The target is a bacterial acyltransferase.

Target sequence: MADDNQSLTTTTLDGVDDSRRAVLDLLGGMRRTLYLYTPLLRPELYNDTGVLSTLRTCVINRPKVRLQLVLPPARDWRNGCPGLVRLGERLTSALILRTPNRHELPDRPELGQAFMIADERALLRFSDPRHLTGVYEPQPSGRMKELLELFHEVWNRSQADPDLRWLGV

Starting minibinder: SLLESLRDRGELAKLPEPQDEEAKEELERKHPEVYRALQAGRYSPSYSPEVWSDLQYYAFRMYRAYLRKEGYSEEEAARRIAA

In silico complex, binder last:
Amino acid sequence: MADDNQSLTTTTLDGVDDSRRAVLDLLGGMRRTLYLYTPLLRPELYNDTGVLSTLRTCVINRPKVRLQLVLPPARDWRNGCPGLVRLGERLTSALILRTPNRHELPDRPELGQAFMIADERALLRFSDPRHLTGVYEPQPSGRMKELLELFHEVWNRSQADPDLRWLGV
Amino acid sequence: SLLESLRDRGELAKLPEPQDEEAKEELERKHPEVYRALQAGRYSPSYSPEVWSDLQYYAFRMYRAYLRKEGYSEEEAARRIAA
Repeated sequence: MADDNQSLTTTTLDGVDDSRRAVLDLLGGMRRTLYLYTPLLRPELYNDTGVLSTLRTCVINRPKVRLQLVLPPARDWRNGCPGLVRLGERLTSALILRTPNRHELPDRPELGQAFMIADERALLRFSDPRHLTGVYEPQPSGRMKELLELFHEVWNRSQADPDLRWLGV
Repeated sequence: SLLESLRDRGELAKLPEPQDEEAKEELERKHPEVYRALQAGRYSPSYSPEVWSDLQYYAFRMYRAYLRKEGYSEEEAARRIAA
């Protein structure tokens, strides 16, 4: 679904409510891919029922969609984000979760931030993932090429999280 | 970071008078020494990650308030913050 008259425009984000609205707008327009990197997994956003329900609906309604998430070690967030754990267990072909090999990560300041990219078009970036502050750009930004390259580099230096397999048994 | 960008542009010590009063009160309450140093135009790269994050949050809210007072649209303000 492309953006329309009721979609968000480029805006600042400050806190949970702004962030939930922006994520829902980004997901509402997503047709093919989500690339998501975060060093800190705030449950108020990433385990929000509305966000998780929308992710599930995207996969069900668009069987070719692929969601690639690079997250901190699951031992740090799985108890606070049980909905995300459950979603990952049920959508294994479309939703792929990895955690970075820390020693292989490039020395880039953007890896202290969080970002998600839908369809290589929409960018949501938290310059401060602790406070969920940042900017949502539903149309391609000048940072898009750089962040796509960074995401793919990090993805290739990330692996399945062994702590999620334990939860599935 | 926004704080470092503002410093490099010589704008840190001249943050706009129309400030976000809630942001000011929050930083002063949580980190009074950091707040006082910032009022003198100083900050430390050695602050803990939590303190640094709270300082960046303060800078974000104050700069956004400044841009709004200067008449930038929400979209233009967001683009300047994202730069």

Every structure and outcome here is computed, so binding is predicted rather than measured.

Q: What do the binder mutations D54H, Y57S, F60N and I81W do together? D54 hydrogen-bonds to target H131, and Y57 to target D14 while lying against H131 and T133. F60 covers target T12, D14 and T133, and I81 meets target V135.

A: Predicted binding is much weaker, and the variant has no reliable placement on the target. Replacing both aromatic rings with small polar groups probably strips away buried surface, though any of the mutations could contribute.

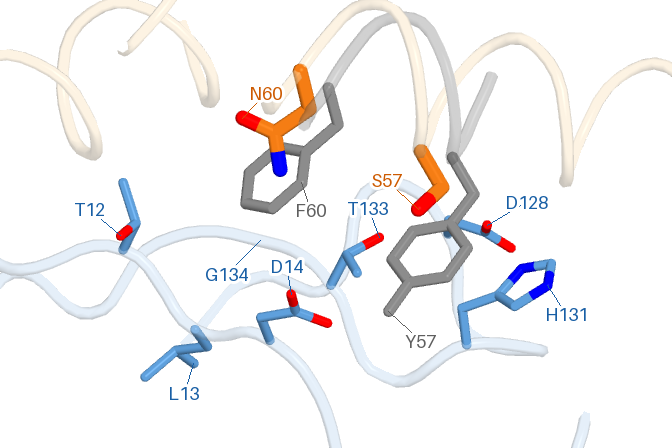
Y57S and F60N overlaid on the parent's pose near target T12, D14 and T133, with old side chains gray, new ones orange and target residues blue. Dashes in these pictures mark polar contacts in a single prediction; some don't hold up in repeat predictions, and the text doesn't count them.

Q: How about P49K, Y57P, F60L and E75D? Besides changing the same rings, this alters P49, which grazes target R130, and E75, which rests against target T10.

A: The prediction is far weaker binding, with no dependable pose. Proline lacks a backbone NH and may disrupt helix 4, which carries both ring positions.

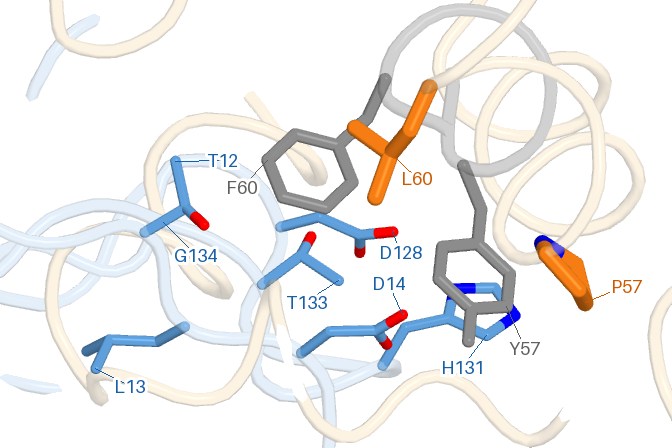
Y57P and F60L overlaid on the parent's pose near target D14, H131 and T133.

Q: What happens with Y57E, E75R, R79K and I81L? Y57 bonds to target D14, E75 and more faintly R79 touch target T10, and I81 contacts target V135.

A: Modelled binding weakens sharply, leaving the pose uncertain. Glutamate at 57 would put a negative charge beside the target's acidic D14, a plausible source of repulsion.

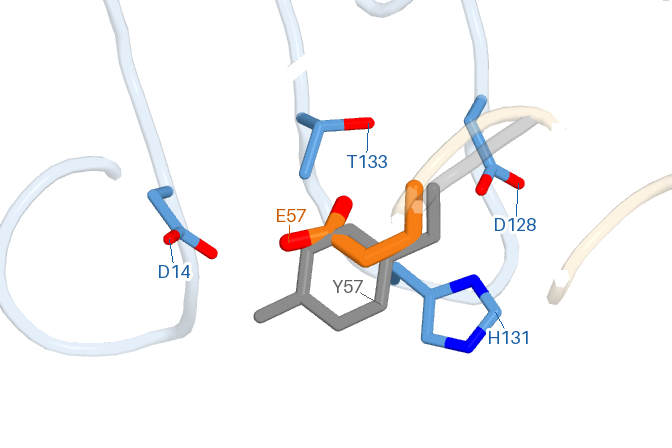
Y57E overlaid on the parent's pose near target D14 and H131.

Q: What comes of Y57L, F60I, R68A and A82Q? The rings flank target D14, and R68 brushes target T12. A82 sits against target V135, its backbone hydrogen-bonded to target R125.

A: This variant is predicted to bind much more weakly and cannot be placed with confidence. Leucine and isoleucine stay hydrophobic, but they lack a flat face, and leucine cannot replace tyrosine's hydrogen bond. Those losses may matter.

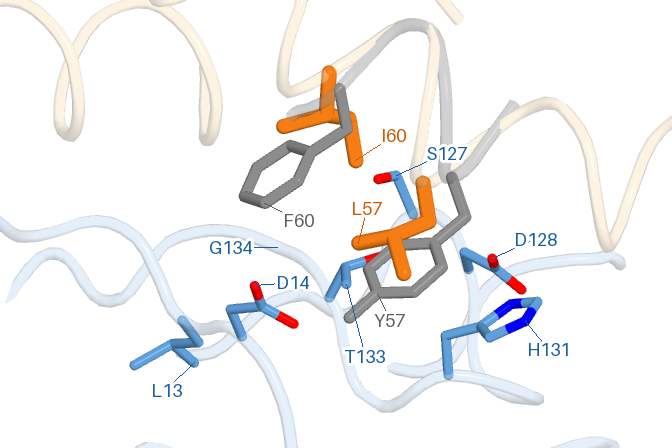
Y57L and F60I overlaid on the parent's pose near target D14 and T133.

Q: And S53V, Y57I, E75Q and A78S? S53 hydrogen-bonds to target D128 and H131, Y57 to target D14. E75 touches target T10, and A78 nestles among target T10, T11, T12 and V135.

A: Much weaker binding is predicted, without a settled pose. Valine and isoleucine remove the hydroxyls at 53 and 57, perhaps leaving polar target groups without partners.

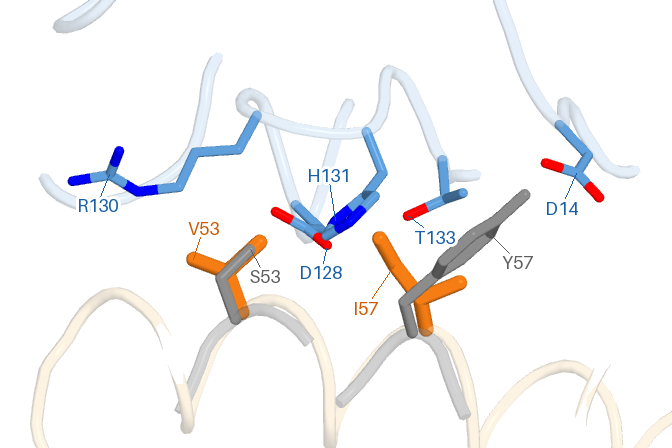
S53V and Y57I overlaid on the parent's pose near target D14, D128 and H131.

Q: How does the set Y57L, R68L, A78S and R79L fare? Y57 and A78 lie close against the target, while R68 and R79 only skim its T12 and T10.

A: Predicted binding is again far weaker, with no trustworthy pose. F60 is intact, so that ring alone appears insufficient. Every trial so far has removed Y57's bond to target D14, though always alongside other changes.

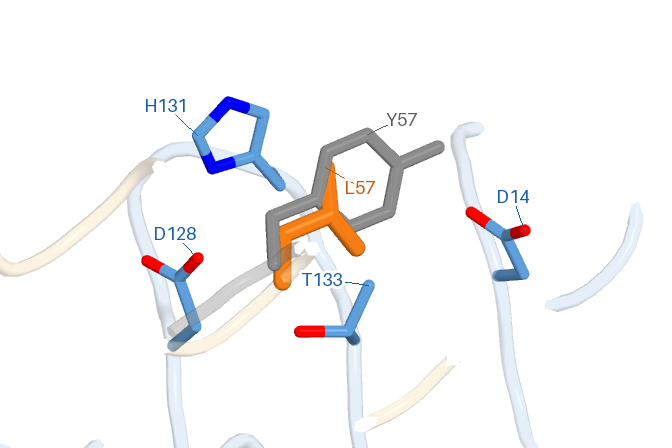
Y57L overlaid on the parent's pose near target D14, H131 and T133.

Q: What if the mutations are F60Q and R68F? F60 spans target T12, D14 and T133, while R68 has only a glancing contact with target T12.

A: Binding comes out much weaker in the prediction, and the pose is unresolved despite an unchanged Y57. Flexible, polar glutamine probably covers the threonines less well than a ring, although R68F could share responsibility.

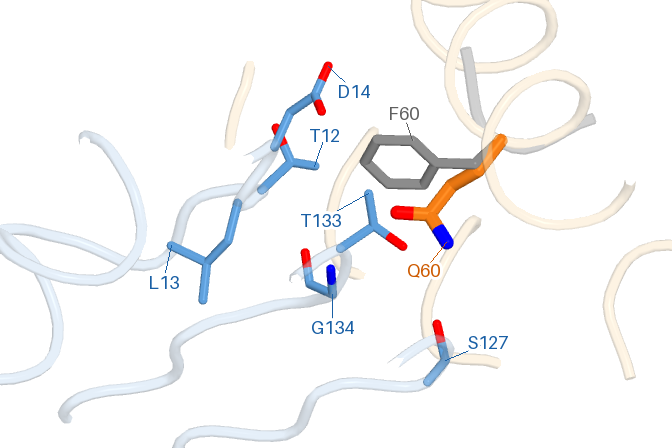
F60Q overlaid on the parent's pose near target T12, D14 and T133.

Q: What about Q56E and Y57R? Q56 has no lasting target contact, and Y57 bonds to target D14 while touching H131 and T133.

A: Predicted binding is stronger, and this variant becomes the parent. R57 forms a salt bridge with target D14 and keeps contact with H131, though not T133. The binder's unchanged R61 now bridges to D14 too, while E56 stays uninvolved. Positive charge around the aspartate is the likely benefit, but neither mutation is tested alone.

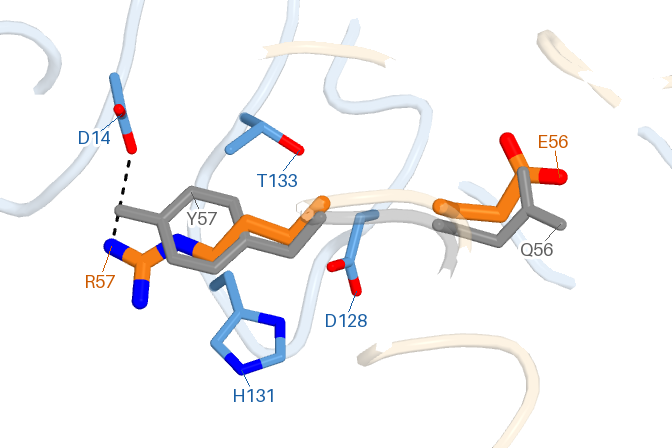
Q56E and Y57R with target D14, D128, H131 and T133.

Q: What follows from D8E, K24A, E25R and L38F? These positions lie in the binder's first three helices, and none steadily touches the target.

A: The model predicts stronger binding, so all four mutations join Q56E and Y57R in the parent. The new residues make no steady target contacts either, so contacts do not explain the gain. An effect on the binder's own fold is possible.

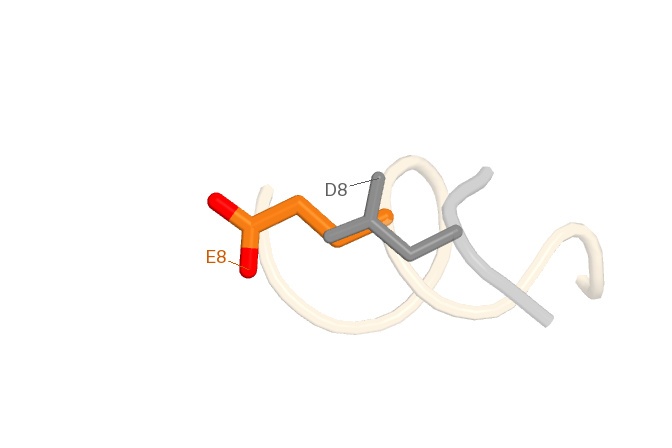
D8E, with no target residue near enough to draw.

Q: What do D54E and A78S change? D54 hydrogen-bonds to target H131, and A78 fits against target T10, T11, T12 and V135.

A: Predicted binding is weaker. E54 loses the hydrogen bond and only grazes H131, suggesting that the longer acid fits less well. S78 still touches T10 and T11 and gains a hydrogen bond to the T12 backbone, but loses V135. Either change could account for the decline.

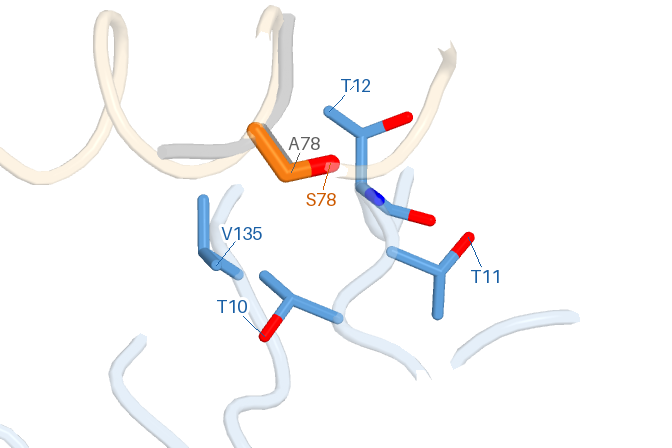
A78S with target T10, T11, T12 and V135.

Q: How do L2M and I81E perform? L2 lightly touches target S127, and I81 leans on target V135.

A: Computed binding is far weaker, and no convincing pose emerges. A charged glutamate is a poor partner for hydrophobic valine, making I81E the likelier cause.

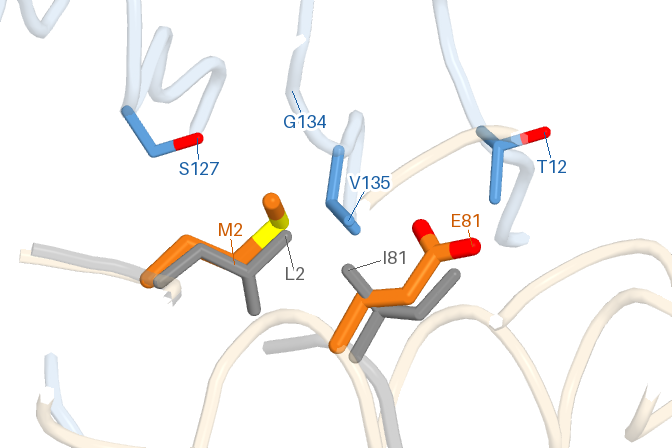
L2M and I81E overlaid on the parent's pose near target S127 and V135.

Q: What is the effect of R64L, E75D, A78S and R79H? R64 lies against target T12, hydrogen-bonds to it and forms a salt bridge with target D14. The others touch target T10, with A78 also reaching V135.

A: The variant binds much more weakly in the model, its placement unclear. Leucine can make neither of R64's polar interactions, which may explain why the drop exceeds that of the previous trial containing A78S.

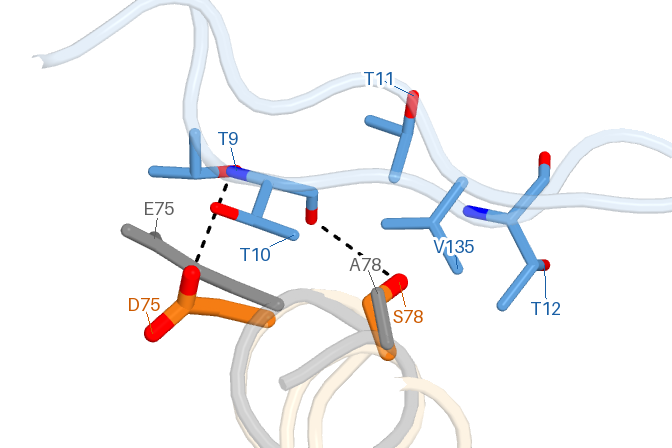
E75D and A78S with target T10, T11, T12 and V135.

Q: What about L2F, E17R, S53R and R57Y? L2 skims target S127, and E17 has no steady contact. S53 bonds to target D128 and H131 and touches R130, while R57 pairs with target D14.

A: Predicted binding is much weaker, with no credible pose. Tyrosine at 57 supported a pose in the starting design, so the reversion seems an incomplete explanation. Arginine at 53 may crowd a serine-sized site and repel target R130.

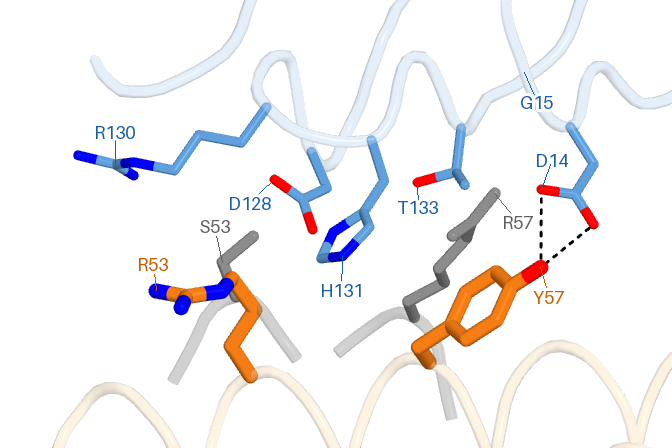
S53R and R57Y with target D14, D128, R130 and H131.

Q: What results from S1P, F60N, I81E and A82G? S1 has no stable contact, F60 covers target T12, D14, T133 and G134, and I81 and A82 meet target V135. A82's backbone also bonds to target R125.

A: Far weaker binding is expected, and the pose is undetermined. Both helices 4 and 5 lose nonpolar side chains that face the target, which probably undermines their fit.

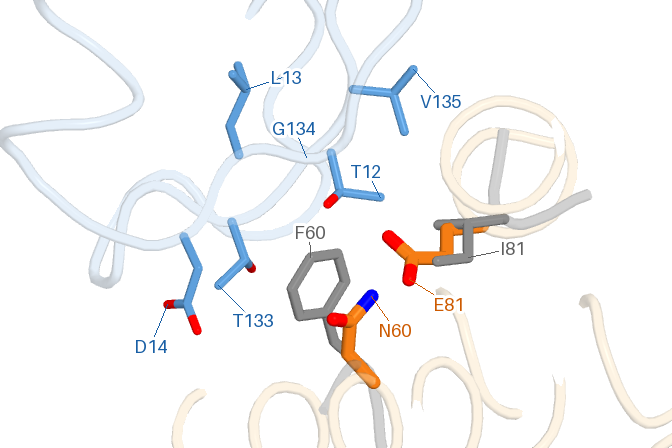
F60N and I81E overlaid on the parent's pose near target T12, T133 and V135.

Q: How does the binder respond to S53R, D54E, R57Y and R64I? S53 and D54 hydrogen-bond to target H131, and R57 and R64 form salt bridges with target D14.

A: Modelled binding becomes much weaker, with no firm placement. The mutations disturb the partners of both H131 and D14, and the combined loss is a likely cause.

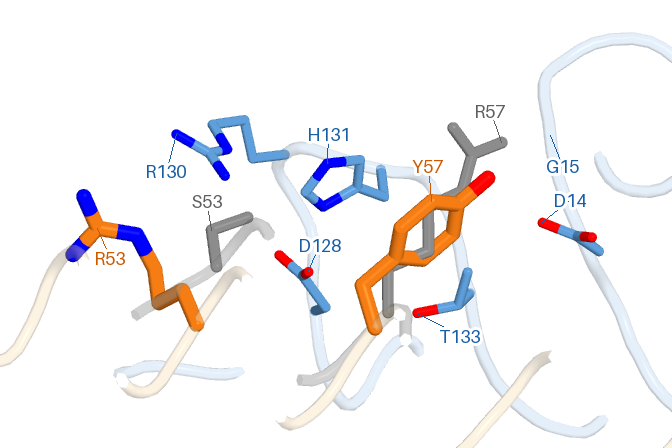
S53R and R57Y with target D14, D128 and H131.

The best design overall carries D8E, K24A, E25R, L38F, Q56E and Y57R. It has stronger predicted binding than the start and a confidently modelled interface.

Final sequence: SLLESLRERGELAKLPEPQDEEAARELERKHPEVYRAFQAGRYSPSYSPEVWSDLERYAFRMYRAYLRKEGYSEEEAARRIAA

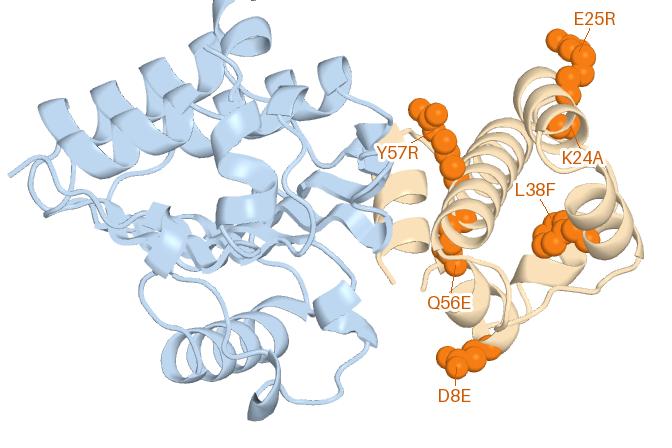
The final complex, with the target pale blue, the binder pale orange and side chains that differ from the start as orange spheres.

The predictions favor a binder that meets this target with helices 4 and 5. On helix 4, they favor positive charge around target D14, supplied by R57, R61 and R64, and an aromatic F60 over target T12 and T133. Short polar side chains, S53 and D54, suit target H131, with S53 also reaching D128.

On helix 5, E74 hydrogen-bonds to target T11 and T12, though it is never varied, and E75 rests against T10. Small A78 and A82 and hydrophobic I81 surround target V135.

The predictions argue against acidic or aliphatic residues at 57, losing the ring at 60 or the arginine at 64, bulk at 53, and charge at 81. Because mutations always come in groups, each of these preferences remains an inference.